The target was a flavodoxin-like domain-containing protein from Leuconostoc.

Target sequence (residues cited without a prefix): MIIYYSLSGHTKAVATQISEKTGDRLYEIELDKPYKNNPLMMVRFTKEKMTGVIPMVKKIDMIDDIIYLGYPIWGKDMSLAMQGFLKANDLSGKTIKPFITSDTSELEISLSTLKKLAPHASIDANFKPENIE

Starting antibody Fv (heavy chain H: and light chain L:, each numbered sequentially): VH: EVQLVQSGAEVKKPGSSVKVSCKASGGTSSNYLISWVRQAPGQGLEWMGVINIKRGTPNYAQKFQGRVTITADESTSTAYMELSSLRSEDTAVYYCARLNIENGALDSWGQGTLVTVSS VL: NFMLTQPHSVSESPGKTVTISCTRSSGSIEDGKIQWYQQRPGSAPTTVIYEGKRRSSGVPDRFSGSIDSSSNSASLTISGLKTEDEADYYCQSLDFTEDVLVFGGGTKLTVL

Structure prediction before any mutation:
């Protein structure tokens, strides 16, 4: 199962490539109040981050044992949409294969938040989408 | 501290286009949100649109959608605003201003570029 | 979109106090961040107040901003008026629903 959030389509493109290679189903995280893909979303995101507002996302009932988890890096951490998903959905006992999209950041920048929000999951911190055969 | 330097004044005929440049320098952030604001003689401030210089994706005020094109060159930290199908009512001072992502303020303004549209 | 309504003009004598209002037409004044700009004749605008109440660097303490949720408005207050305060003043906010900047119509302050 591939669970991802995408605003500009970059994370969606990587998620689609994983699905084509593995046959895993896609689940795109949808927000109650979506961001628009325009420059002003940076101001809204910064306000939400500073005030501790976490977006509302749905709890899902059926989560596979192996999860490809995709998200953009915003403000040098995991996007708030993915943080909302992890707070609403318990991934205890699951294997998480994380992948990020960023111009300048590596996966490591978000791993502390990922471990904090999914403390009982097995995180494959060395996973790279390009290495799927 | 961000500084914004705009291209010089222009005189244009109706039906033509104008392209104004805005070069950003200084500051502590590599991300510049550059907004374009115009002011007709004796009138208020009118927002035209915004671009992230690094991302190149613009957003436009609905009034200018279809006539304005905002672009950027990241390598020179320069934003451009092009307004087409000019009319006499487009005579204005055109400002660029940096939008601060933390507070939503236009916290640094260019000197302004007078565009005169006359027959 | 919402509108920000300002009085067209205000005037007051040197040493007195003036208040310029900025009223939001729909949604809450607290949903957006309120900025105030000063524009002297022939010059670009400069920020005097941001986030409703905070003074920009170099702005005198006699400039202050406030928010009144009951009237859905922001105010710029200038005490101890000086002739150098004669300018146009604009409020501005962001519409996070439509992702646009919204300016008030501007207020001409005359110091007589």
């Amino acid at each position: 199962m591939i669970i991802y959030y995408s605003l500009s389509g970059h994370t969606k493109a990587v998620a689609t490539q994983i699905s084509e290679k593995t046959g895993d189903r896609l689940y795109e995280i949808e927000l109650d109040k979506p961001y628009k893909n325009n420059p002003l979303m940076m101001v809204r995101f910064t306000k939400e981050k500073m005030t501790g507002v976490i977006p509302m996302v749905k709890k899902i009932d059926m989560i596979d044992d192996i999860i490809y988890l995709g998200y953009p890096i915003w403000g040098k951490d995991m996007s708030l949409a993915m943080q909302g998903f992890l707070k609403a959905n318990d991934l205890s006992g699951k294997t998480i294969k994380p992948f990020i999209t960023s111009d300048t950041s590596e996966l490591e920048i978000s791993l502390s938040t990922l471990k904090k929000l999914a403390p009982h999951a097995s995180i494959d911190a060395n996973f790279k989408p390009e290495n799927i055969e | 501290e961000v500084q914004l330097v705009q291209s010089g004044a222009e005189v244009k005929k109706p039906g033509s286009s104008v392209k104004v440049s805005c070069k950003a320098s200084g500051g502590t952030s590599s991300n510049y949100l550059i907004s374009w604001v115009r002011q007709a003689p004796g009138q208020g401030l009118e927002w035209m649109g915004v671009i992230n210089i690094k991302r190149g994706t613009p957003n436009y005020a609905q009034k200018f959608q279809g006539r304005v094109t905002i672009t950027a060159d990241e390598s020179t930290s320069t934003a451009y605003m092009e307004l087409s199908s000019l009319r006499s009512e487009d005579t204005a001072v055109y400002y660029c201003a940096r939008l601060n992502i933390e507070n939503g303020a236009l916290d640094s303004w260019g000197q302004g570029t007078l565009v005169t549209v006359s027959s | 979109n919402f509108m920000l309504t300002q009085p067209h003009s205000v005037s007051e004598s040197p040493g007195k106090t003036v208040t310029i209002s900025c009223t939001r037409s729909s949604g809450s004044i607290e949903d957006g961040k309120i900025q105030w700009y000063q524009q002297r004749p022939g010059s670009a605008p400069t920020t005097v107040i941001y986030e409703g109440k905070r003074r920009s660097s170099g702005v005198p303490d006699r400039f202050s901003g406030s928010i009144d949720s009951s009237s859905n408005s922001a105010s710029l207050t200038i005490s101890g008026l000086k002739t150098e305060d004669e300018a146009d003043y604009y409020c501005q906010s962001l519409d996070f629903t439509e992702d646009v900047l919204v300016f008030g119509g501007g207020t001409k302050l005359t110091v007589l």

None of these binders was made or assayed; all structures and binding effects are predictions.

The first step combined H:I101->F and H:E102->S in CDR-H3, where the old side chains lay against the helical target residues M42 and T46, respectively. Computed binding stayed about level, and neither was kept. Phenylalanine found no partner beyond M42, serine only grazed T46 and M50, and L:K33 came away from K47.

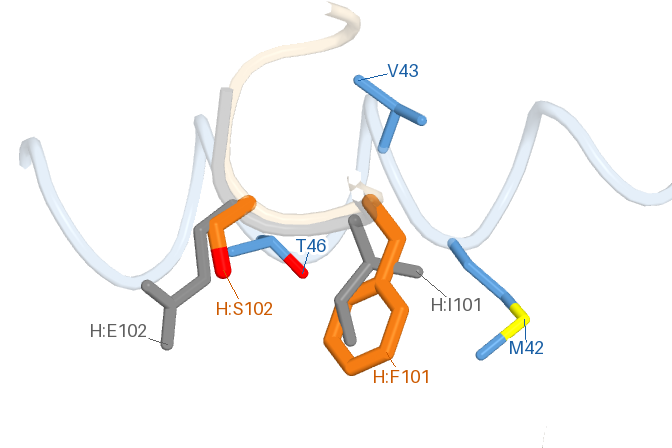
H:I101->F and H:E102->S beside M42, V43 and T46, with old side chains gray, new ones orange and target residues blue. Throughout, dashed lines are the polar contacts of just the one model drawn; some don't hold up in repeat predictions, and the text doesn't count them.

Next came H:N52->F and H:T57->Q in CDR-H2. The asparagine had brushed P39 and M42, the threonine N37 and P39. Predicted stability hardly moved, so the starting sequence remained the working design. Phenylalanine settled on M42, glutamine hydrogen-bonded to the N37 backbone, and H:E102 reached M50. Why these additions brought no benefit was unclear.

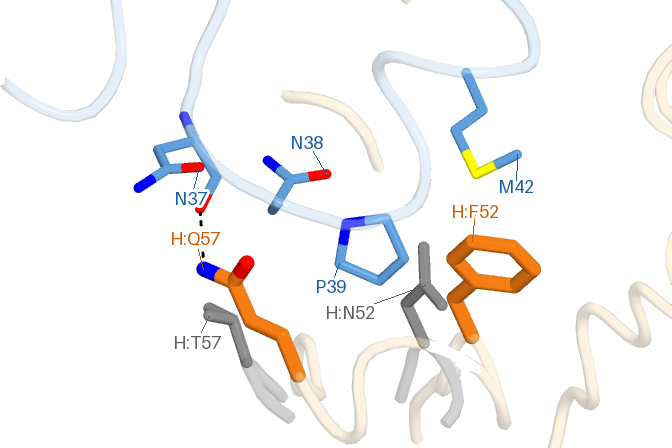
H:N52->F and H:T57->Q with N37, N38, P39 and M42.

L:T97->S altered a CDR-L3 residue whose backbone hydrogen-bonded to K36. Computed binding was essentially unchanged, and threonine stayed. Serine preserved the bond, as expected for a main-chain interaction, although H:L33 lost touch with M42 and L:K33 with K47.

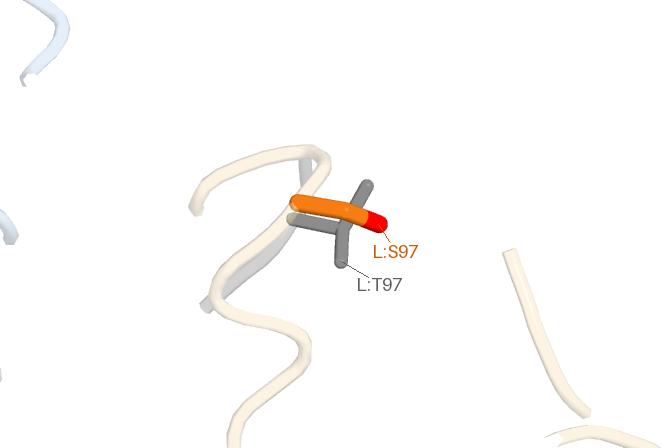
L:T97->S, with no target residue near enough to be drawn.

The following step paired H:R55->N with H:T57->Q. Arginine had formed a salt bridge with the target's D103, while threonine skimmed N37 and P39. The pair was predicted to stabilize the complex and entered the working design. Asparagine made no lasting contact, but glutamine hydrogen-bonded to both the backbone and side chain of N37 and rested against N38 and P39. Elsewhere, H:I101 reached V43 and L:E98 formed a salt bridge with K36. The longer amide plausibly suited this polar loop, yet it had brought no gain alongside H:N52->F, so it could not take sole credit.

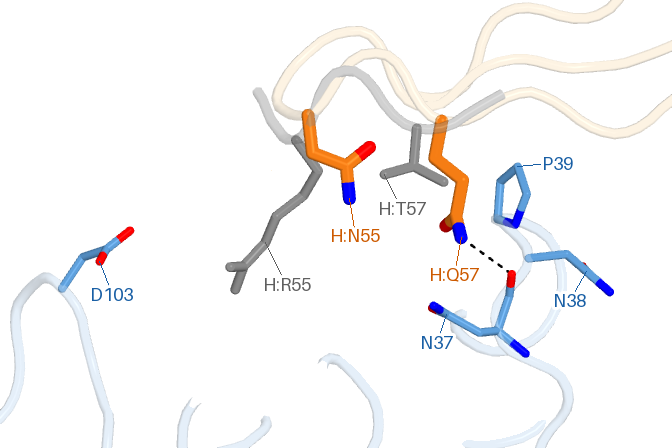
H:R55->N and H:T57->Q with N37, N38, P39 and D103.

H:E102->P and L:K33->D then replaced a glutamate lying on T46 and a CDR-L1 lysine lying against K47. Computed binding went up, and both were carried forward. Proline covered T46, K47 and M50, aspartate formed a salt bridge with K47, and H:I101 extended to T46. Exchanging like charges for opposite ones probably helped, as may a rigid ring against the helix. Together they apparently outweighed the loss of the L:D31 backbone bond to K47 and of the contacts that L:D99 and L:L101 had made with L40.

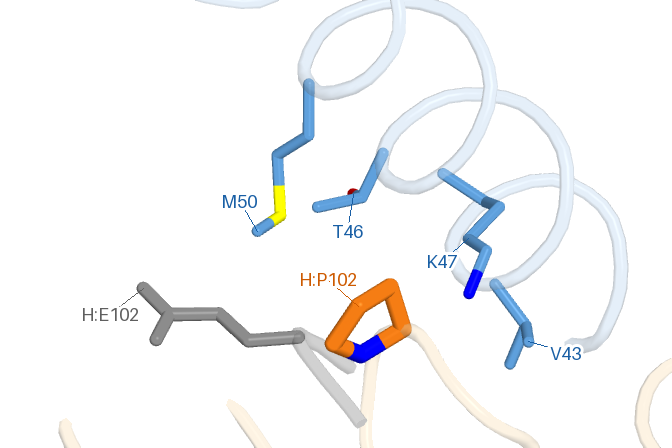
H:E102->P beside V43, T46, K47 and M50.

H:I101->T was tried with L:R54->K. Isoleucine had spanned M42, V43 and T46, whereas the CDR-L2 arginine had no persistent partner. The predicted effect was neutral, and the working design stood. Threonine held M42 and T46 but not V43, while L:E51 gained a salt bridge to K47, perhaps offsetting the reduced packing.

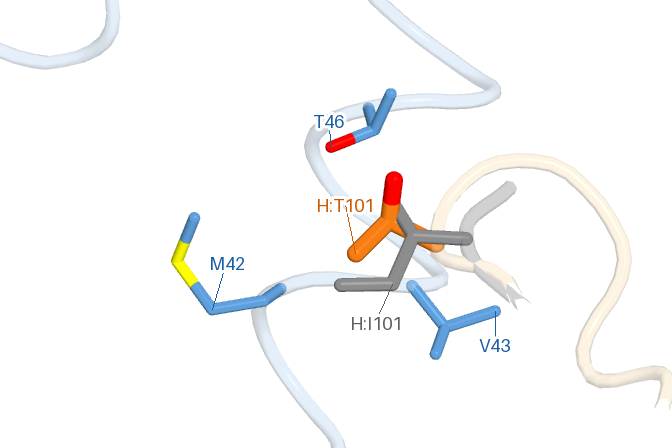
H:I101->T beside M42, V43 and T46.

H:P102->N and L:T97->A changed the proline on T46, K47 and M50 and the threonine whose backbone bonded to K36. They were predicted to destabilize the complex and were dropped. Alanine retained the backbone bond, but asparagine reached only M50, and H:I101 slipped off V43 and T46. The thinner coverage of the helix pointed to the proline's removal as the likelier cause.

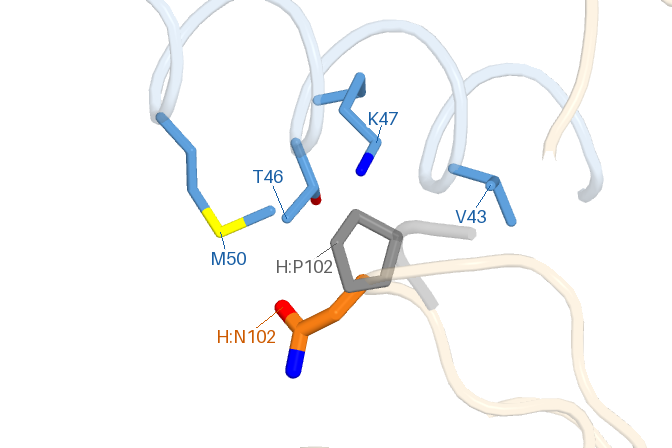
H:P102->N with V43, T46, K47 and M50.

Another step joined H:P58->F, at a residue only grazing P39, to H:P102->I, at the proline covering T46, K47 and M50. Computed binding went down, so both prolines stayed. Phenylalanine remained at the fringe of P39, isoleucine held only M50, H:I101 lost V43, and H:N52 lost its packing against P39. Hydrophobicity alone seemed a poor replacement for proline's shape, though either substitution could have disturbed its loop.

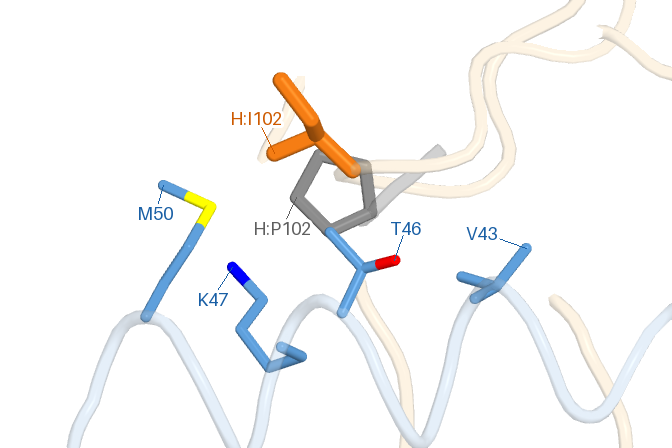
H:P102->I with V43, T46, K47 and M50.

H:P102->H was combined with L:D99->L. The proline had the same helix contacts as before, while the CDR-L3 aspartate had a salt bridge to K36 and a hydrogen bond to N38. The prediction was a less stable complex, and the pair was discarded. Histidine touched T46 and M50 but missed K47, H:I101 left V43 and T46, and H:N52 left P39. Leucine gave up the polar bonds and lay across K36, N38, L40 and M41. New contacts from H:L33 to M42, H:W47 to L40 and H:N59 to N38 evidently did not compensate. The cost could have come from either substitution.

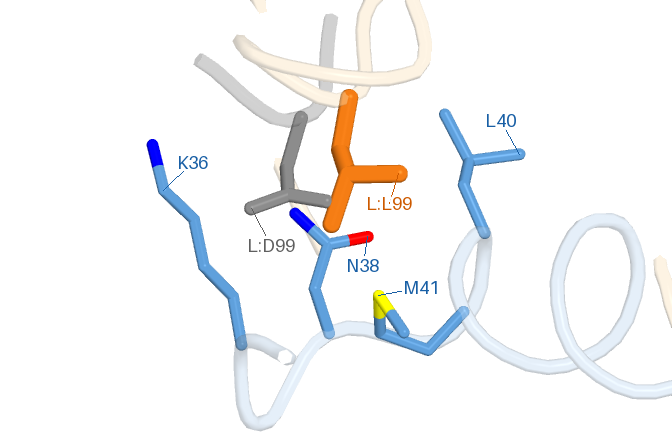
L:D99->L among K36, N38, L40 and M41.

L:D99->H, on its own, replaced that same aspartate bonded to K36 and N38. Computed binding rose, and histidine joined the working design. It nestled against Y35, K36, N38, L40 and M41, and the framework residue H:W47 met L40. Broad packing where the target's loop entered the helix appeared to be worth more than the aspartate's polar bonds and the L:T97 backbone bond to K36, which also disappeared. Since leucine had made a similar trade, this cast suspicion on H:P102->H in the previous step.

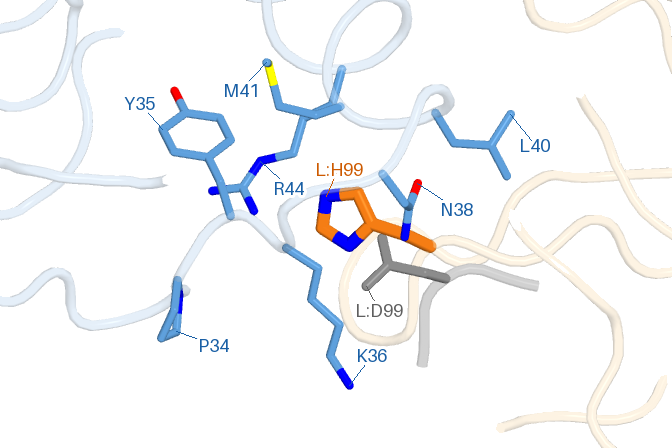
L:D99->H among P34, Y35, K36, N38, L40, M41 and R44.

H:Q57->W and H:I101->W put large rings in place of the glutamine on N37, N38 and P39 and the isoleucine on M42, V43 and T46. This was predicted to destabilize the complex, and neither was adopted. H:W57 spread to M41 but lacked the hydrogen bonds to N37, H:W101 missed T46, and H:N59 replaced H:V50 against P39. Tryptophan may have been too bulky at one or both sites.

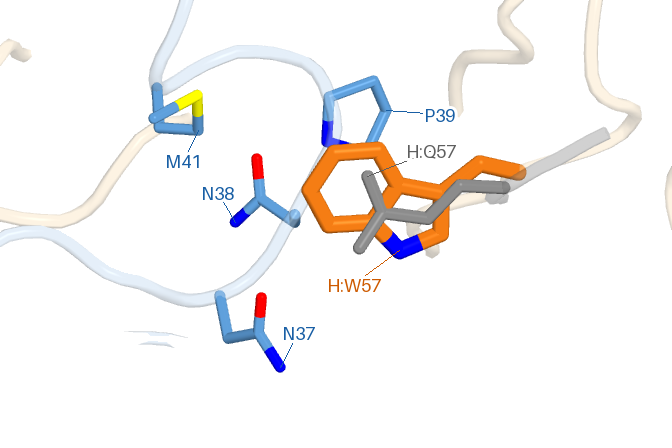
H:Q57->W beside N37, N38, P39 and M41.

H:Q57->E and H:N59->S altered the glutamine bonded to N37 and an asparagine resting on N38. Little changed in computed binding, and the working design was retained. Serine still met N38, while glutamate kept only a faint contact with P39. The N37 hydrogen bonds therefore looked dispensable, unless serine made up for them in a way the contacts did not show.

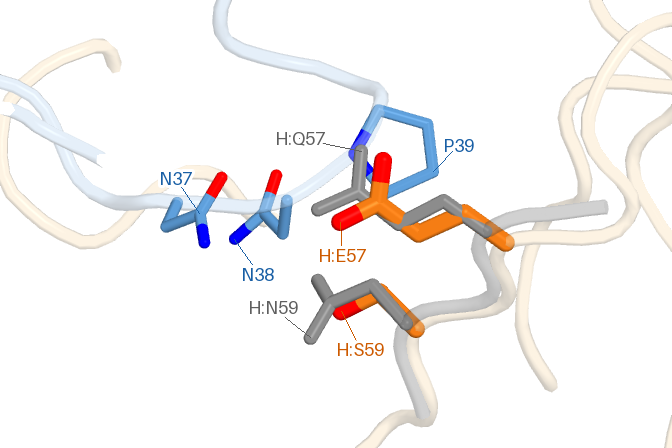
H:Q57->E and H:N59->S with N37, N38 and P39.

H:P58->A, at the edge of P39, accompanied L:D33->K, which returned the salt-bridge partner of K47 to lysine. Computed binding fell, and both were rejected. Alanine stayed peripheral and lysine scarcely reached K47, although L:H99 gained a backbone hydrogen bond to N38. The broken charge pair was the natural explanation, but losing the proline may have contributed.

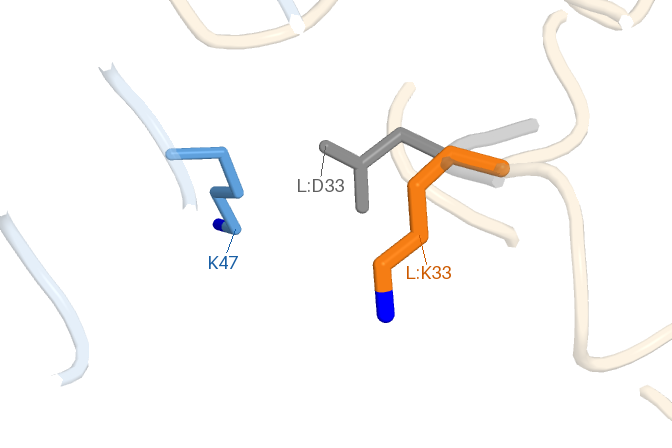
L:D33->K beside K47.

H:P58->A was also paired with L:E98->N, replacing the proline near P39 and the glutamate salt-bridged to K36. These substitutions were predicted to destabilize the complex and were left out. Alanine again skimmed P39, the shorter, neutral asparagine only brushed K36, and L:H99 lost M41. The missing salt bridge probably mattered, though every step that replaced H:P58 had fared worse, so a backbone effect remained possible.

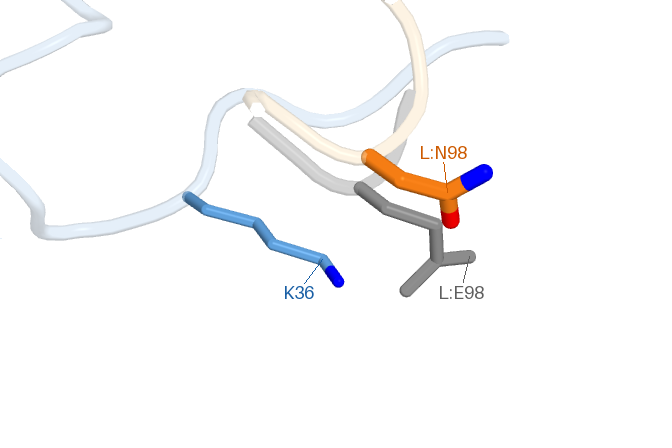
L:E98->N beside K36.

The best design carried H:R55->N, H:T57->Q, H:E102->P, L:K33->D and L:D99->H. Its computed binding was far better than that of the starting Fv, and its interface was predicted with moderate confidence.

Final sequence: VH: EVQLVQSGAEVKKPGSSVKVSCKASGGTSSNYLISWVRQAPGQGLEWMGVINIKNGQPNYAQKFQGRVTITADESTSTAYMELSSLRSEDTAVYYCARLNIPNGALDSWGQGTLVTVSS VL: NFMLTQPHSVSESPGKTVTISCTRSSGSIEDGDIQWYQQRPGSAPTTVIYEGKRRSSGVPDRFSGSIDSSSNSASLTISGLKTEDEADYYCQSLDFTEHVLVFGGGTKLTVL

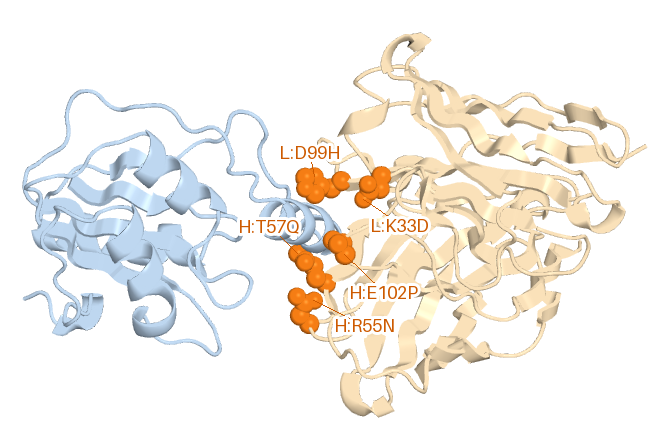
The final complex, with the target pale blue, the binder pale orange and side chains that differ from the start as orange spheres.

Overall, the predictions favored a binder that covered the hydrophobic helix surface from P39 to M50 and offered acidic partners to two lysines, L:D33 for K47 and L:E98 for K36. H:L33, H:V50 and H:N52 lay against P39; H:W47, H:V50, H:L99 and L:L94 surrounded L40; and L:F96 covered V43 and R44. Further along the helix, the preferred residues were a medium-sized, branched side chain at H:101 and proline at H:102. At the adjoining loop, histidine at L:99 was the only gain isolated by a single substitution, while glutamine at H:57 fitted N37 without appearing essential. The changes to avoid, each seen only in combination, were replacing H:P58 or H:P102, facing K47 with lysine, removing the charge at L:98, and placing tryptophan at both H:57 and H:101.